Student: The target is a LytTR family DNA-binding domain-containing protein: MQTGFGSFFENDLCLPAHKFPINVNRTIILLDIRQIVYIETCCRSCIIHTVSRDYTENQLLGEYEKRLSSCGFYRIHKSYLINLNYISEMFPWANNSMAVKMQGFEKEILPVGREKIKQFKQIIGV

The starting nanobody is: QVQLQESGGGLVQAGGSLRLSCAASGNTSSISLMGWYRQAPGKEREFVAAILSNGITLYADSVKGRFTISRDNAKNTVYLQMNSLKPEDTAVYYCASNRGDYWGQGTQVTVSS

This is the structural model for those sequences.
Amino acid sequence: MQTGFGSFFENDLCLPAHKFPINVNRTIILLDIRQIVYIETCCRSCIIHTVSRDYTENQLLGEYEKRLSSCGFYRIHKSYLINLNYISEMFPWANNSMAVKMQGFEKEILPVGREKIKQFKQIIGV
Amino acid sequence: QVQLQESGGGLVQAGGSLRLSCAASGNTSSISLMGWYRQAPGKEREFVAAILSNGITLYADSVKGRFTISRDNAKNTVYLQMNSLKPEDTAVYYCASNRGDYWGQGTQVTVSS
């Protein structure tokens, strides 16, 4: 499998200093976007999974998609925005679909939306 | 079950170097992300470095350029080479798998001025 994901997905259009502000309980936290593994929707909020811990922010997943698309992130599903550098496995899933597992989170199976599969495969090079 | 054992800590002068090792045993096929964290007395545990199964490395800003994480898959061992050590690097260093599914017991690093 490709080991060059990091070099392809780290481009100069990403946010300066790789910092991403989030609001957690009225506190602004500056996240290092390179440490974000994936973001998922939960109950009108989003959970941001990083290499160190989870954060929850009352924000739409689409807002993260807009801000992070140039930083190696891809919206694979209405509920999941993933950092492409952290893909552990990709495999066939039910109904001619695909799923992924993310490094550090292999207990979670993240489905790829059917409408996303073609573009996703092109991005990964499969 | 995975067991993690750190080694290589000790006392060193500022500007010196240490190499930490983290040996993994047990069901190691489930490990993809390995990392180092540290905790100084009275402070929260903080991220130091991580290495992904695809070889990508990540570092906290405070250690970039001084620390290098690496992995020997044949030995199921992750290393942290720590150069140009500062008194502020004094802490107990912990190895962790998959963001803390499993933790080692820690190894003390003390950097004297």
């Amino acid at each position: 499998m490709q080991t060059g994901f990091g070099s392809f997905f780290e481009n100069d259009l990403c946010l300066p200093a790789h910092k991403f502000p989030i609001n957690v309980n009225r506190t602004i936290i500056l996240l290092d976007i390179r440490q974000i593994v994936y973001i998922e929707t939960c109950c009108r909020s989003c959970i941001i999974h990083t290499v160190s811990r989870d954060y929850t922010e009352n924000q739409l997943l689409g807002e993260y998609e807009k801000r992070l698309s140039s930083c190696g992130f891809y919206r694979i599903h209405k509920s999941y925005l993933i950092n492409l550098n952290y893909i552990s496995e990709m495999f066939p899933w039910a109904n001619n679909s695909m799923a992924v597992k993310m490094q550090g989170f292999e207990k979670e199976i993240l489905p790829v939306g059917r409408e996303k599969i073609k573009q996703f495969k092109q991005i990964i090079g499969v | 079950q995975v067991q993690l054992q750190e080694s290589g800590g000790g006392l060193v002068q500022a500007g010196g170097s240490l190499r930490l090792s983290c040996a993994a045993s047990g069901n190691t096929s489930s490990i993809s992300l390995m990392g180092w964290y540290r905790q100084a007395p009275g402070k929260e545990r903080e991220f130091v470095a991580a290495i992904l199964s695809n070889g990508i490395t990540l570092y906290a800003d405070s250690v970039k350029g001084r620390f290098t994480i690496s992995r020997d898959n044949a030995k199921n061992t992750v290393y942290l080479q720590m150069n140009s050590l500062k008194p502020e690097d004094t802490a107990v260093y912990y190895c962790a798998s998959n963001r803390g599914d499993y933790w080692g017991q820690g190894t003390q690093v003390t950097v004297s001025s």

Tutor: All the structures and outcomes here are computed, and none has been tested experimentally.

Student: Numbering each chain sequentially, what does the binder mutation D101E do?

Tutor: Predicted affinity is about level, so the parent sequence stays. D101 in CDR3 only grazes the target's K107. The longer glutamate forms a salt bridge with it, but binder R99 loses contact with target S52, perhaps offsetting the gain.

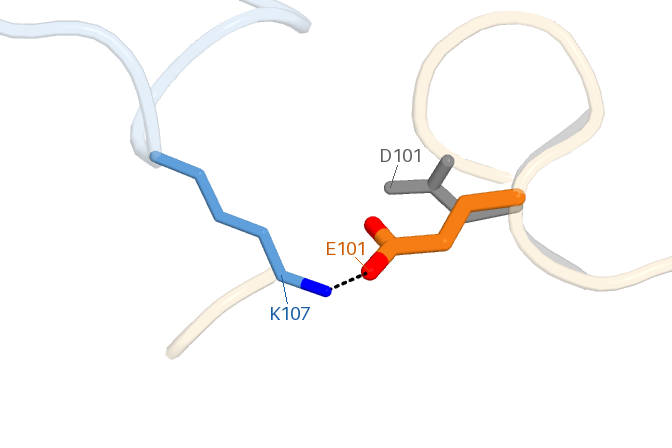
D101E beside target K107, with the old side chain gray, the new one orange and target residues blue. Here and below, any dashes link polar atoms that lie close in one sampled model; the text counts only contacts that most of the models share.

Student: What about N54D with N98M?

Tutor: The calculation disfavors it. Methionine extends CDR3 packing from target G104 to V51 and F105, but aspartate loses CDR2's hydrogen bond to the backbone of target N85. Binder R99 also loses contact with target T50 and V51. Either mutation could be responsible.

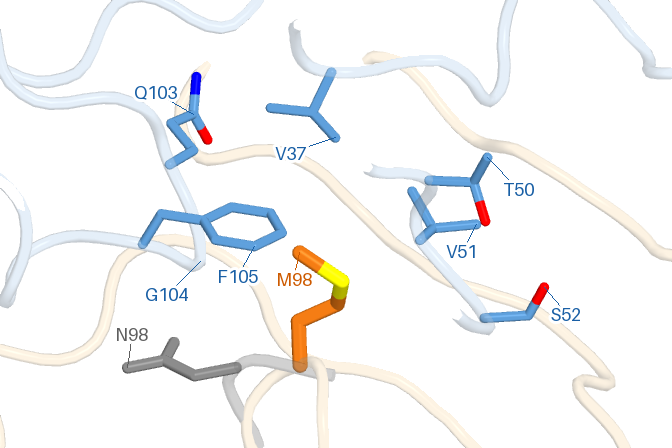
N98M near target V51, G104 and F105.

Student: And L52Q with R99W?

Tutor: Predicted affinity falls sharply, and no reliable pose emerges. In the parent sequence, L52 in CDR2 rests against target Y86 and Q103. Binder R99 forms a salt bridge with target D54, hydrogen-bonds to the T50 backbone and lies along V51, S52, R53 and F105. Glutamine is more polar than leucine and tryptophan has no charge, so both sites may suffer.

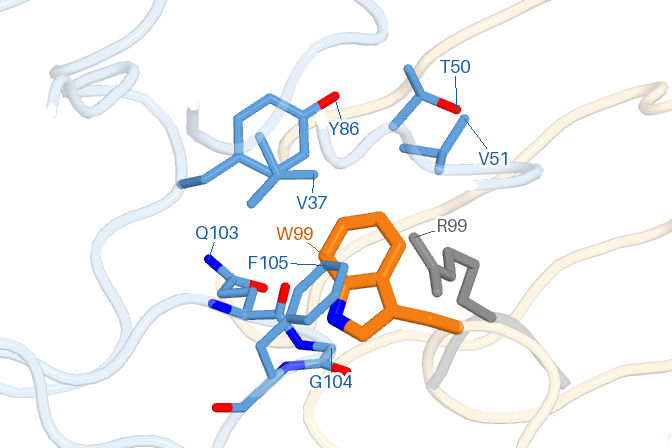
R99W laid onto the parent's pose, near target T50, V51 and F105.

Student: What does R99A do alone?

Tutor: Predicted affinity falls. Alanine touches target G104 and F105 but gives up the salt bridge, the hydrogen bond and much of the packing. Arginine's reach and charge both seem useful.

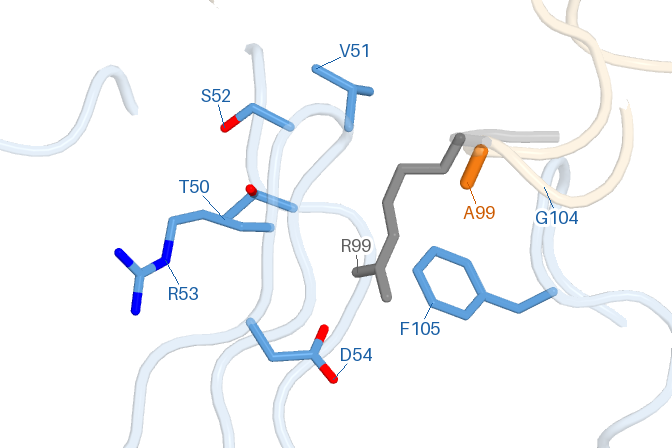
R99A with target T50, D54, G104 and F105.

Student: How does L52H with R99F fare?

Tutor: The calculation strongly disfavors it and cannot place the binder confidently. Phenylalanine cannot pair with the charge on target D54, and histidine may be too polar for leucine's site, though their effects cannot be separated.

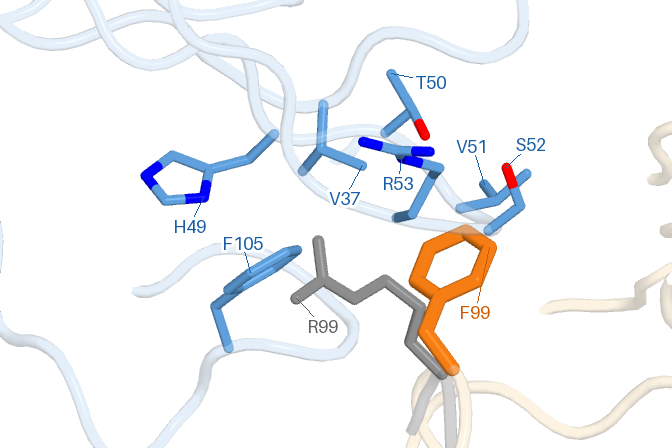
R99F laid onto the parent's pose, near target V51, R53 and F105.

Student: Suppose the mutations are S32Y and S53R?

Tutor: Predicted affinity drops steeply, leaving the pose uncertain. Originally, S32 in CDR1 hydrogen-bonds to target E106 and the G104 backbone, while S53 in CDR2 bonds to target Q103. Bulky replacements probably cannot fit these close polar contacts.

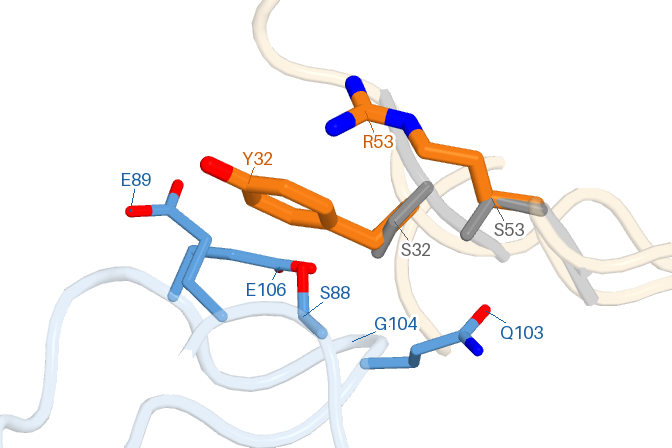
S32Y and S53R laid onto the parent's pose, near target Q103, G104 and E106.

Student: And L33M with R99H?

Tutor: This mutant is heavily disfavored, with no dependable pose. L33 in CDR1 only brushes the target, so its contacts explain little. Histidine, shorter than arginine and mostly neutral, likely loses the bridge to target D54, though methionine may also contribute.

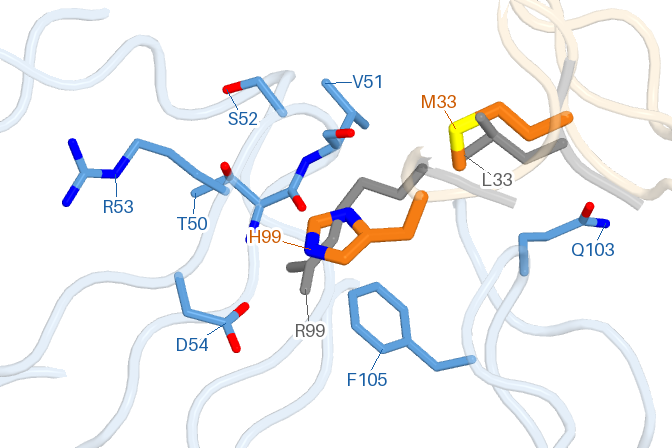
R99H and L33M with target V51, D54 and Q103.

Student: What happens with N98S?

Tutor: Predicted affinity rises, and this becomes the parent sequence. Serine sits against target G104, as asparagine does. Elsewhere, binder R99 gains a hydrogen bond to the backbone of target R53 and binder L33 meets target Q103, while binder S32 loses its bond to target G104. The smaller side chain may let its neighbors settle better.

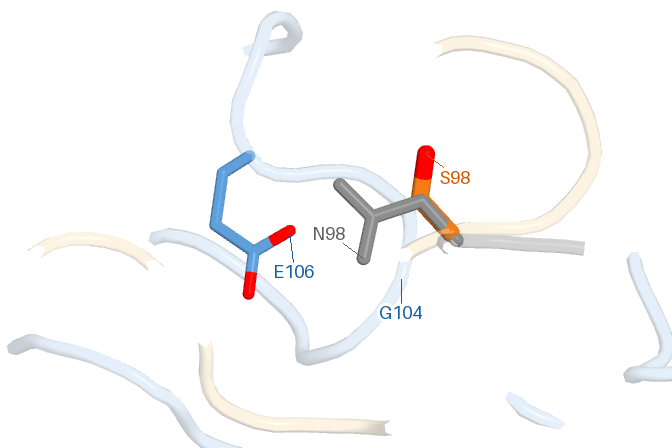
N98S beside target G104 and E106.

Student: How about L52F with S53Y?

Tutor: It is strongly disfavored, and its placement is unresolved. Both original residues contact target Q103, so two adjacent aromatic rings may crowd that spot.

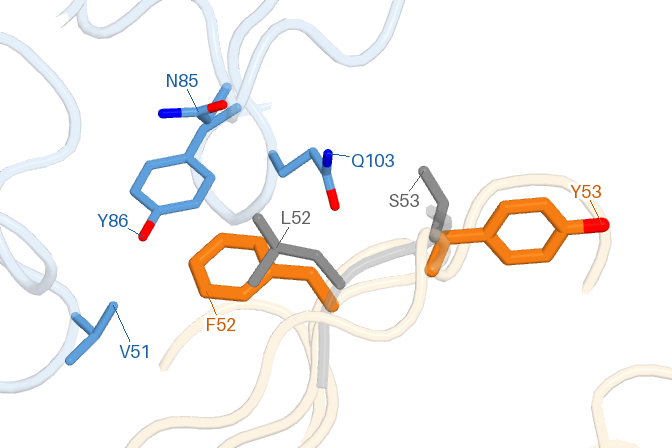
L52F and S53Y near target Y86 and Q103.

Student: And L52F with Y59F?

Tutor: Predicted affinity falls a long way, again without a trustworthy pose. Binder Y59 hydrogen-bonds to target Q35 through its backbone, which phenylalanine could also do, so the contacts do not explain a loss this large.

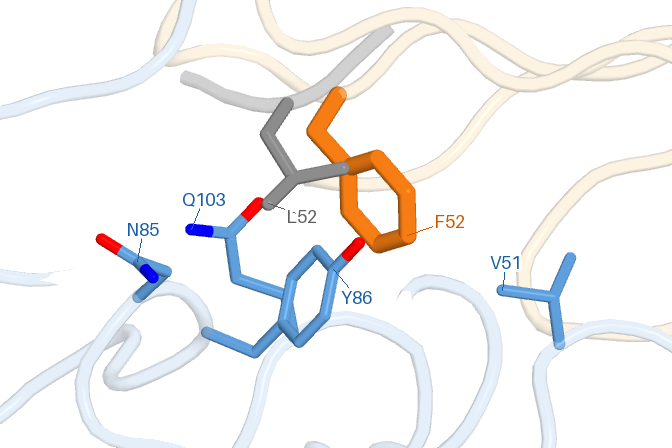
L52F near target V51, N85, Y86 and Q103.

Student: What about L52F by itself?

Tutor: The calculation disfavors it. The ring keeps target Y86 and Q103 and adds V37 and V51. However, binder L33 and L58 both lose contact with target Y86, and binder Y59 loses its bond to target Q35. The extra bulk appears to displace its neighbors in this sequence.

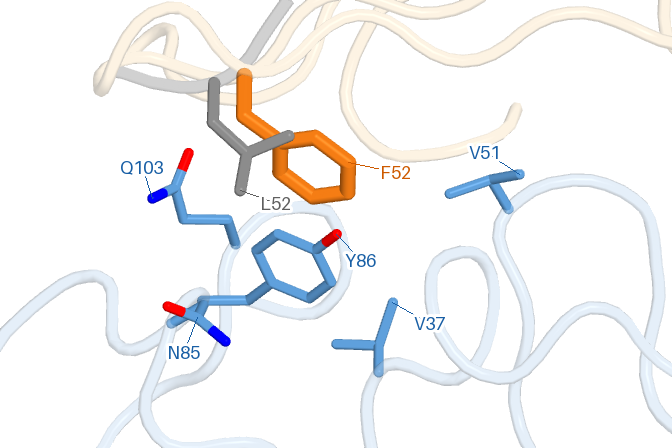
L52F among target V37, V51, Y86 and Q103.

Student: What comes of L33I with N54T?

Tutor: Predicted affinity falls sharply. Isoleucine adds contact with target G104, while binder position 54 is marginal before and after. The binder loses its hydrogen bonds from Y59 to target Q35 and from R99 to target R53, plus S98's contact with target G104. Branching near the backbone may shift the loops, though the size of the fall is hard to explain.

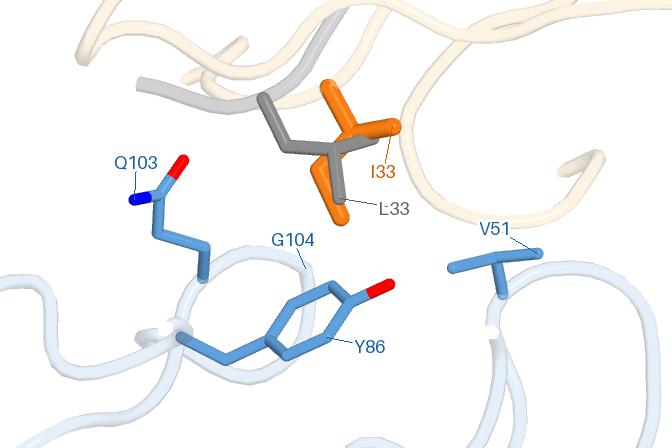
L33I with target Y86, Q103 and G104.

Student: And S30R?

Tutor: The calculation is essentially indifferent, and the parent sequence stays. S30 in CDR1 only skims target E106, and arginine finds no lasting partner despite that nearby negative charge.

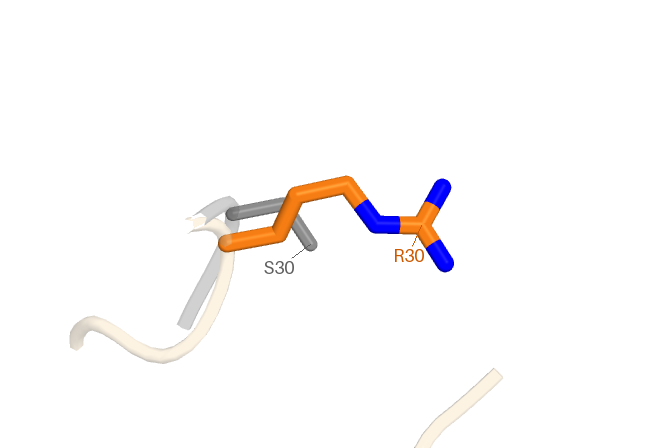
S30R, with no target residue close enough to draw.

Student: How does S32T with S98L do?

Tutor: It is disfavored. Threonine keeps the hydrogen bond to target E106 but loses contact with Q103, and leucine meets target V51 instead of G104. Binder R99 loses its bond to the target's R53 backbone. As in the mutant containing N98M, bulk at 98 may disturb the arginine, though neither mutant isolates that effect.

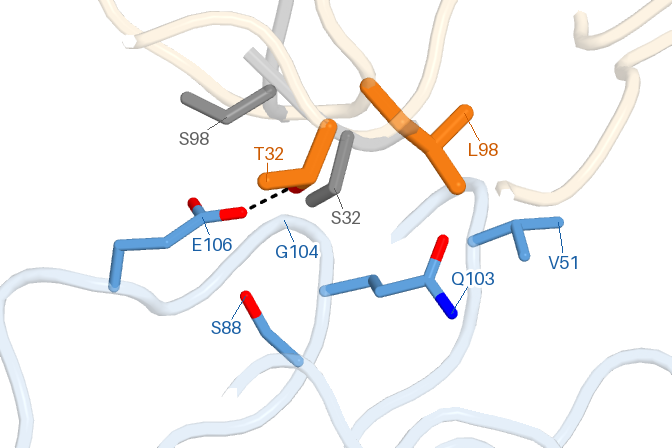
S32T and S98L near target V51, Q103, G104 and E106.

Student: What about L33V with L58V?

Tutor: Predicted affinity plunges, and no convincing pose appears. In the parent sequence both leucines lean on target Y86, with binder L33 also reaching target Q103 and binder L58 reaching target R34. Shortening both may leave this patch underfilled.

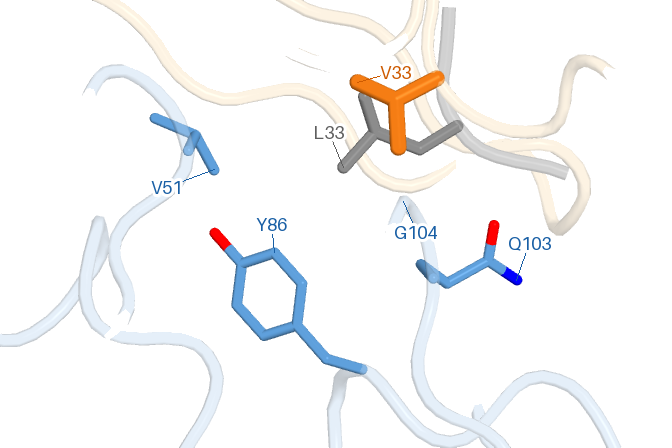
L33V near target V51, Y86 and Q103.

Student: And L52F with L58V?

Tutor: The calculation favors this pair, which joins N98S in the parent sequence. Phenylalanine again spans target V37, V51, Y86 and Q103, while valine lies against target Q35 and V51 in place of R34 and Y86. Binder S32 and N54 regain hydrogen bonds to the target's backbone. Since L52F alone is disfavored, the smaller CDR2 neighbor plausibly makes room for the ring.

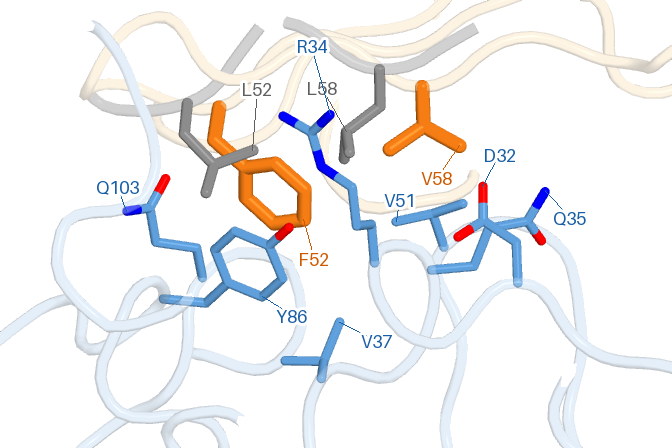
L52F and L58V with target Q35, V37, V51 and Y86.

Student: What do T57S and D101E do together?

Tutor: Predicted affinity rises, and both are kept. T57 in CDR2 scarcely reaches target R34, whereas serine's backbone hydrogen-bonds to it. Binder E101 forms the salt bridge with target K107, and binder Y59 recovers its bond to target Q35. D101E alone is neutral in the starting sequence, so the gain may come from T57S, the pairing or the changed background.

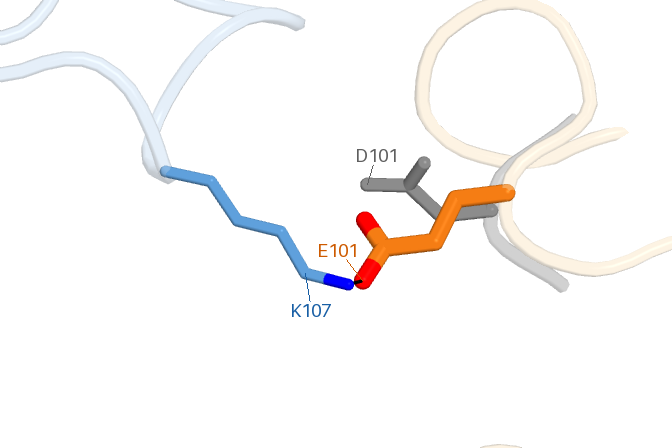
D101E beside target K107.

Student: Which design is best overall?

Tutor: The one carrying L52F, T57S, L58V, N98S and D101E, with a confidently modelled interface and predicted affinity far above the start: QVQLQESGGGLVQAGGSLRLSCAASGNTSSISLMGWYRQAPGKEREFVAAIFSNGISVYADSVKGRFTISRDNAKNTVYLQMNSLKPEDTAVYYCASSRGEYWGQGTQVTVSS

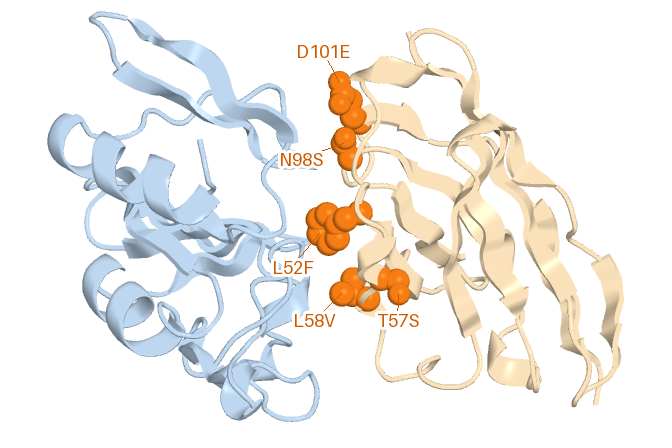
The final complex, with the target pale blue, the binder pale orange and side chains that differ from the start as orange spheres.

Student: So what does this target want from a binder?

Tutor: The predictions favor arginine at binder position 99, reaching target D54 and the T50 backbone, with a small serine beside it at 98. They favor well-fitted hydrophobic packing around target V51 and Y86: phenylalanine at 52 paired with valine at 58, and leucine retained at 33. The binder's framework Y37 and F47 also contact target V51, though no mutant tests them.

Around that core, the favored design keeps small polar residues at 32, 53 and 54 for hydrogen bonds, and combines serine at 57 with glutamate at 101, facing target R34 and K107 respectively. The predictions argue against replacing the binder's R99, putting bulky residues at 32, 53 or 98, making 52 polar, or shortening 33 and 58 together, although most of that evidence comes from double mutants. Added contacts seem to help only when the neighboring residues can accommodate them.